Q: How does a small protein grip a surface that combines a strand's backbone hydrogen-bonding groups, greasy side chains and scattered charges? That is the problem posed by this site on olivetolic acid cyclase from Cannabis sativa.

The target is: MAVKHLIVLKFKDEITEAQKEEFFKTYVNLVNIIPAMKDVYWGKDVTQKNKEEGYTHIVEVTFESVETIQDYIIHPAHVGFGDVYRSFWEKLLIFDYTPRK

The starting minibinder is: MTITFLFRFKDEDNGENVVIKIIIEFDEDEDEAVSLKIEILEGGDISFRNLALTNNIMLSVMKEYKDPEELAEKVAEKLKEFFPGAEVEYEIN

Backbone model:
Amino acid sequence: MAVKHLIVLKFKDEITEAQKEEFFKTYVNLVNIIPAMKDVYWGKDVTQKNKEEGYTHIVEVTFESVETIQDYIIHPAHVGFGDVYRSFWEKLLIFDYTPRK
Amino acid sequence: MTITFLFRFKDEDNGENVVIKIIIEFDEDEDEAVSLKIEILEGGDISFRNLALTNNIMLSVMKEYKDPEELAEKVAEKLKEFFPGAEVEYEIN
Repeated sequence: MAVKHLIVLKFKDEITEAQKEEFFKTYVNLVNIIPAMKDVYWGKDVTQKNKEEGYTHIVEVTFESVETIQDYIIHPAHVGFGDVYRSFWEKLLIFDYTPRK
Repeated sequence: MTITFLFRFKDEDNGENVVIKIIIEFDEDEDEAVSLKIEILEGGDISFRNLALTNNIMLSVMKEYKDPEELAEKVAEKLKEFFPGAEVEYEIN
């Protein structure tokens, strides 16, 4: 059964739009390196109203199982991405769930 | 049914005190965990390594333990093992 791994975030105020673009471009490219990752999408909150204090962006990744999420978590490319970009976010929420009915 | 954890520790990489809220939701009919939510409440500069470790610990325990009370106790045990000095509180509702 497919599992969704969502990363909901707000960037720190000093992070520029070019840096955000770099962040997502680099993250999306992980799908070419980490076999466990299927279908990666990301987006910005389309309303954007009154969101300055809250989350603004989301990443959605599909995995075949919880076990393959764990493969991704420990993968050197994922760890390396985190080491480079961990200072970009101000707020972060991870949400793992199985899509159902 | 849900299990809510409040997980507090000092991030050794940046010296920040971190507060993380973790919520596990169970499917009442199948007695199975169906979702995991991890939200950083305080310490936004948490090292990626510690966040990844937390996420992985939660997934491992959820895979091995199906009973909510056993799962909650094991999570608290593992989090304190990997984060010495950490405080873990939980509530099952």

A: The binder pairs its third strand with a target strand and lays its first helix against the target's helices. Every structure and binding effect here is computed, not measured.

Q: Binder K37 rests on target L93 and F95, and binder K63 hydrogen-bonds to target Q70. After K37L+K63L, does the binder attach better?

A: No, it is predicted to attach far less well, so the start remains the working design. The mutant cannot be placed reliably on the target, which leaves no contacts to explain the loss.

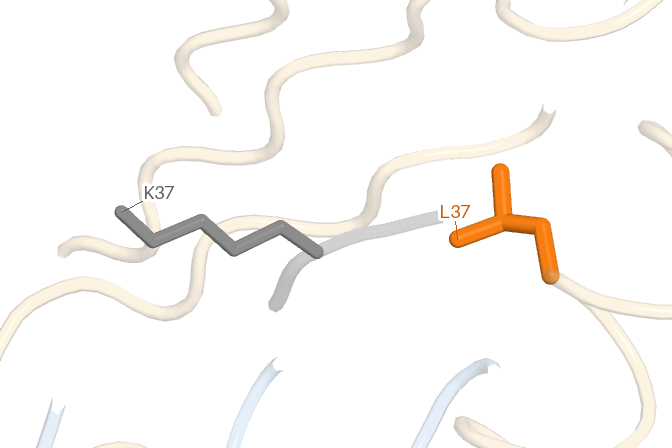
K37L with the earlier binder overlaid on the new pose; old side chains are gray, new ones orange and target residues, wherever drawn, blue. These views use one predicted model apiece and draw its polar contacts as dashes; a bond that most other predictions lack is treated as absent in the text.

Q: On the third strand, binder L36 and I38 pair backbones with target D96 and I94. What is L36T+I38V likely to do to binding?

A: It is expected to diminish it. Both pairings survive, and T36 adds a hydrogen bond to target D96, but the binder's helix loses contacts with target I69, I73 and I94. The smaller side chains may support that helix less well.

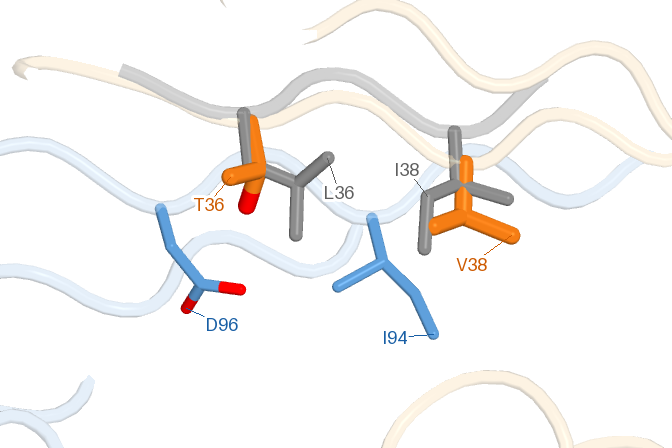
L36T+I38V beside target I94 and D96.

Q: Would K37L alone, over target L93 and F95, help or hurt the interaction?

A: Help, by prediction, and this becomes the working design. Leucine touches the same pair, probably suiting that greasy patch better than a charged lysine. This points to K63L as the trouble in the first mutant, at least in that setting.

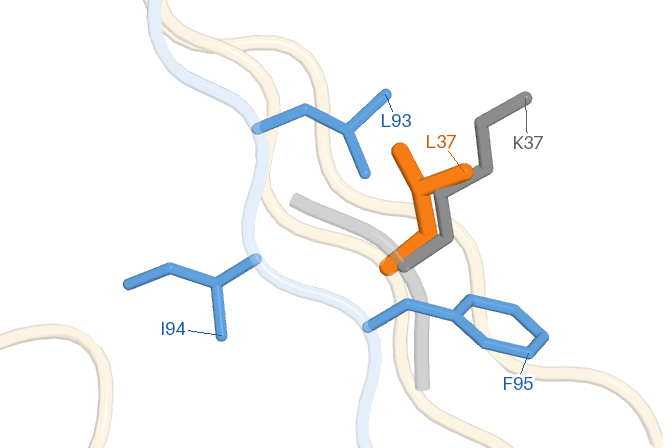
K37L beside target L93, I94 and F95.

Q: Binder L36 pairs with target D96. In the binder's helix, N55 touches target I73 and hydrogen-bonds to D96, while S60 bonds to target Q70. Does L36N+N55I+S60L attach better?

A: No, modelled attachment is about as before, so the mutant is set aside. N36 keeps the pairing, I55 moves onto target I94, and L60 only grazes target Q70, which binder N56 also releases. New backbone bonds to target R86 and T98 may offset the lost polar contacts.

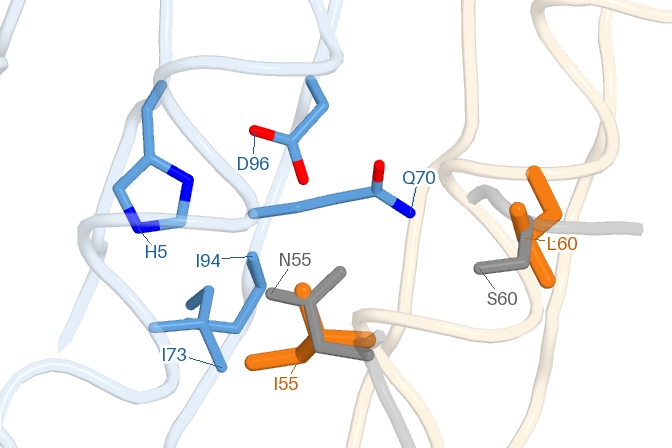
N55I+S60L among target H5, Q70, I73, I94 and D96.

Q: Binder loop residue D45 forms a salt bridge with target K12 and a backbone bond to R86. Binder F48, in the helix, lies against target H78, V79, G82 and W89, and binder N55 meets target I73 and D96. What is D45E+F48G+N55H likely to do?

A: It is predicted to enhance binding, and all three changes carry forward. The longer E45 keeps both links and also leans on target R86 and S87. G48 gives up the ring's contacts but makes a backbone bond to target D83, while H55 keeps asparagine's partners. Binder A52 and N56 now reach target I73 and I74, so removing the ring may let the helix settle closer, though no change is tested alone.

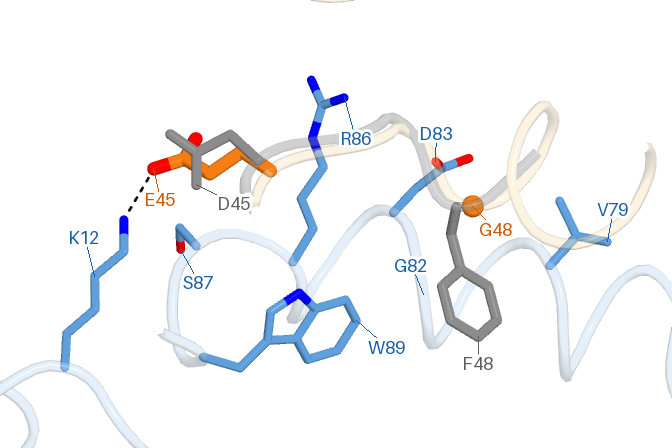
D45E+F48G among target K12, V79, G82, D83, R86, S87 and W89.

Q: Binder D27, on the second strand, pairs its charge with target R100. Binder S35 touches target F95 and Y97, and binder G44, in the loop, makes a backbone bond to target W89. Would D27Q+S35H+G44W help or hurt?

A: Hurt badly, according to the prediction. No dependable arrangement of the complex emerges, so lost charge and added bulk are only possible causes.

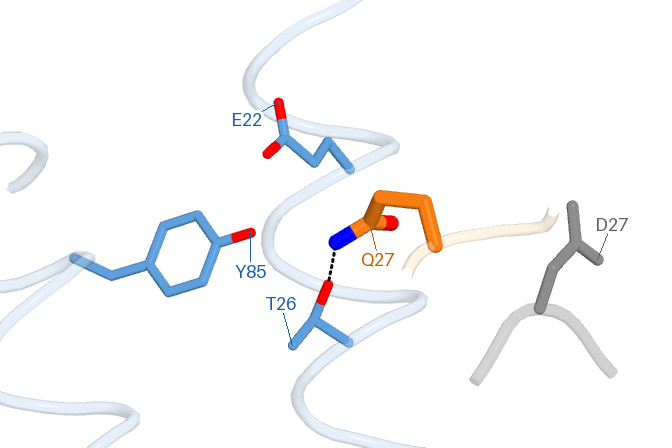
D27Q with the earlier binder overlaid on the new pose, near target E22, T26 and Y85.

Q: Binder loop residue D13 grazes target R86, and binder H55 meets target I73 and D96. Does D13E+H55M attach better?

A: No, it is expected to attach less well. E13 forms a salt bridge with target R86 but approaches the like charge of D83. M55 touches target I73 and I94 but loses the hydrogen bond to D96, and binder V34 unpairs from target T98. These costs plausibly outweigh the gains.

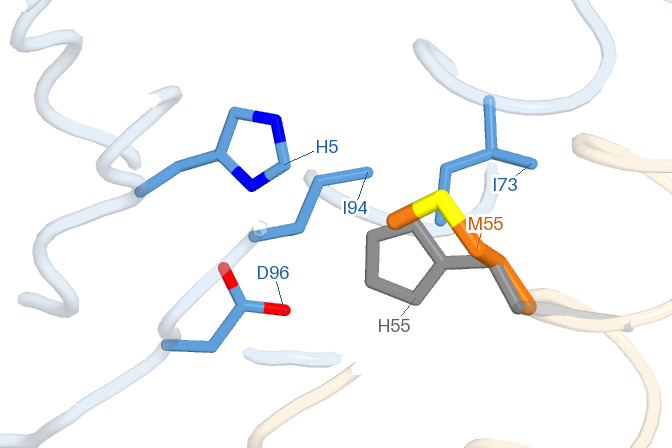
H55M among target H5, I73, I94 and D96.

Q: Binder loop residue N14 also skims target R86, while binder G44 bonds to target W89. What should N14W+G44L do to binding?

A: Diminish it, as computed. W14 settles on target R86, and L44 keeps its bond and adds contact with target E90. However, binder I40 unpairs from target L92, and binder E39 loses its hydrogen bond to target Y55. The added bulk may pry up that end of the strand.

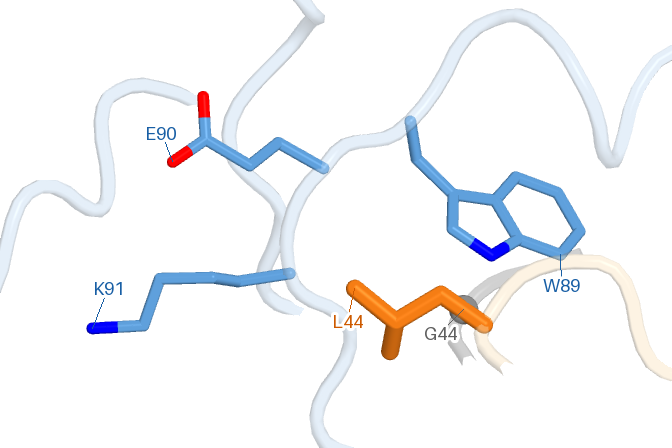
G44L beside target W89, E90 and K91.

Q: Binder V34 pairs backbones with target T98, and binder E45 engages target K12, R86 and S87. Would V34P+E45D help or hurt?

A: Neither, really, in the prediction, so the working design stands. Proline, which has no backbone NH to donate, makes no lasting contact, and D45 keeps only target K12. A new salt bridge and backbone bond from binder R49 to target D83 may compensate.

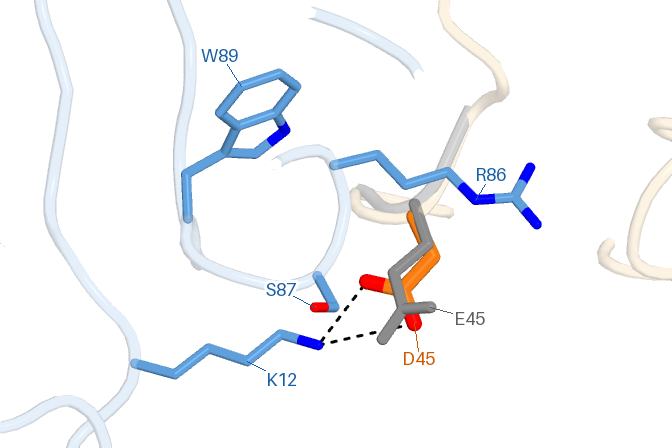
E45D among target K12, R86, S87 and W89.

Q: Binder L37 covers target L93 and F95, and binder I38 pairs with target I94. Does L37K+I38K attach better?

A: No, predicted attachment is far weaker. Both lysines keep those partners, but K38 also presses on target I94, which binder L51 no longer touches, and the pairing with target T98 goes. Placing two charges in greasy surroundings is probably costly.

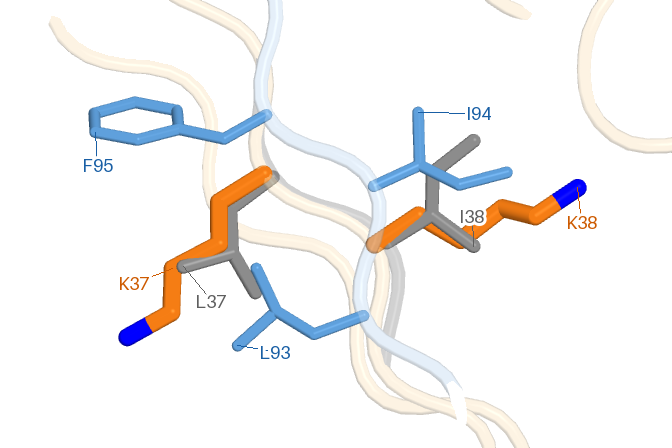
L37K+I38K beside target L93, I94 and F95.

Q: With binder N14 brushing target R86 and binder G44 bonded to target W89, what is N14T+G44V likely to do?

A: It is expected to enhance binding, and this becomes the working design. T14 still hardly reaches target R86, while V44 keeps the backbone bond and nestles against target W89 and E90. Valine seems to add contact without disturbing the strand, although T14 may contribute too.

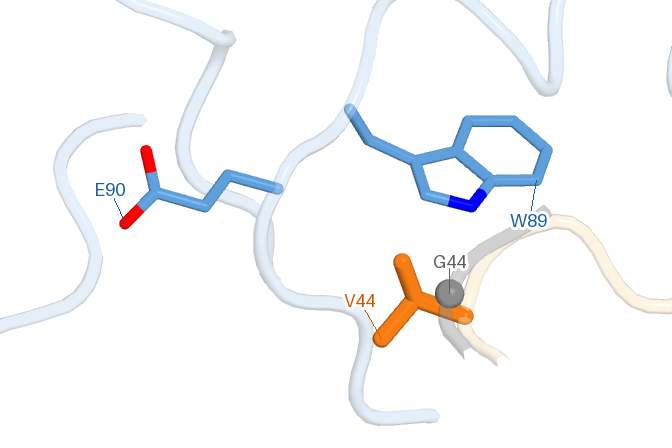
G44V beside target W89 and E90.

Q: Binder V44 sits on target W89 and E90, and binder E45 meets target K12, R86 and S87. Binder K63 now touches target V66, forms a salt bridge with E67 and bonds to Q70. Would V44N+E45D+K63L help or hurt?

A: Neither, as modelled, and nothing carries forward. N44 keeps valine's contacts and adds a bond to target E90's backbone. D45 shifts its salt bridge to target R86, and L63 lies against target V66 and E67. Gains may balance losses, and the cost of K63L apparently depends on its setting.

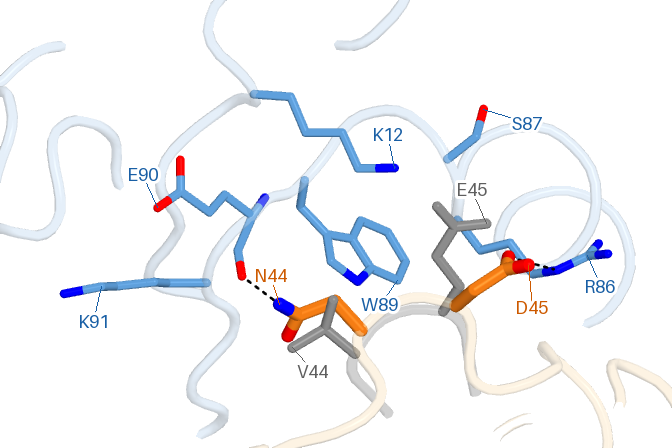
V44N+E45D among target K12, R86, S87, W89, E90 and K91.

Q: Binder S35 touches target F95 and Y97, binder L36 pairs with target D96, and binder K63 meets target V66, E67 and Q70. Does S35V+L36H+K63T attach better?

A: No, it is computed to attach far less well. H36 gains a further hydrogen bond to target D96, but V35 loses target Y97, T63 retains only target V66, and the pairing with target T98 breaks. Strand and helix probably loosen together.

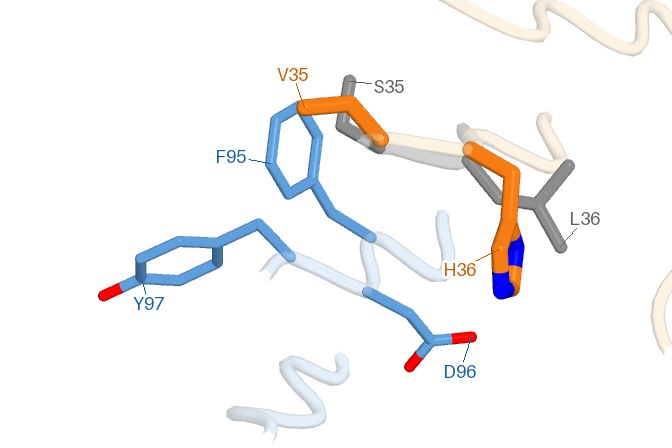
S35V+L36H beside target F95, D96 and Y97.

Q: Binder D27 and E45 form salt bridges with target R100 and K12, respectively, and binder L37 covers target L93 and F95. What is D27Y+L37F+E45Q likely to do?

A: It is predicted to diminish binding slightly. Y27 only skims target R100, F37 keeps leucine's partners, and Q45 trades its bridge for bonds to the backbone of target R86 and S87. Binder L59 also leaves target V66 and I69. A replacement bridge from binder D29 to target R100 may soften the loss.

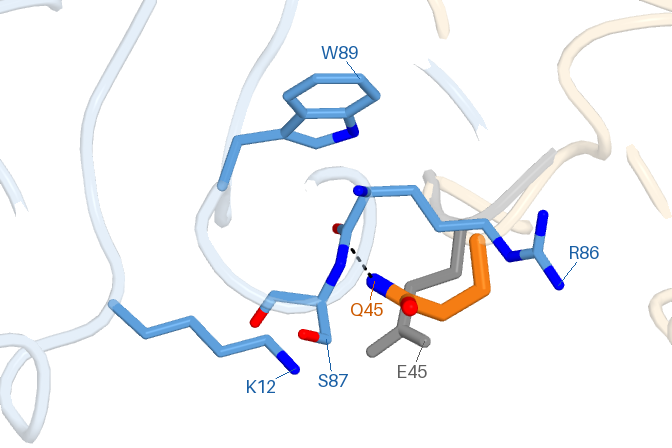
E45Q among target K12, R86, S87 and W89.

Q: Which design comes out best overall?

A: The one carrying N14T+K37L+G44V+D45E+F48G+N55H, predicted to bind far better than the start, with a confidently modelled interface.

Its sequence is: MTITFLFRFKDEDTGENVVIKIIIEFDEDEDEAVSLLIEILEGVEISGRNLALTHNIMLSVMKEYKDPEELAEKVAEKLKEFFPGAEVEYEIN

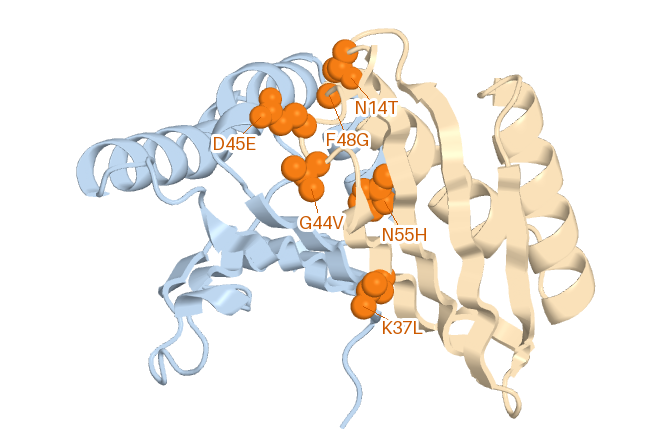
The whole final complex, with the target pale blue, the binder pale orange and side chains that differ from the start as orange spheres.

Q: What does this target want from a binder?

A: The predictions favor a strand whose positions 34, 36, 38 and 40 pair with target T98, D96, I94 and L92. The clearest side-chain preference is leucine over lysine at binder 37, against target L93 and F95.

The other preferences come from combined changes. In the binder's loop, they favor a compact valine or asparagine at 44, against target W89 and E90, and an acid at 45, near target K12 and R86. In its helix, they favor glycine at 48 and a hydrogen-bonding histidine at 55, facing target D96. Binder L51 and L59 supply greasy contact, while binder N56, S60 and K63 bond to target Q70.

They argue against lysines at binder 37 and 38, against trimming 36 and 38 together and, less certainly, against enlarging 35 or putting leucine or tryptophan at 44. A new side-chain contact seldom pays in these predictions if the strand pairing suffers.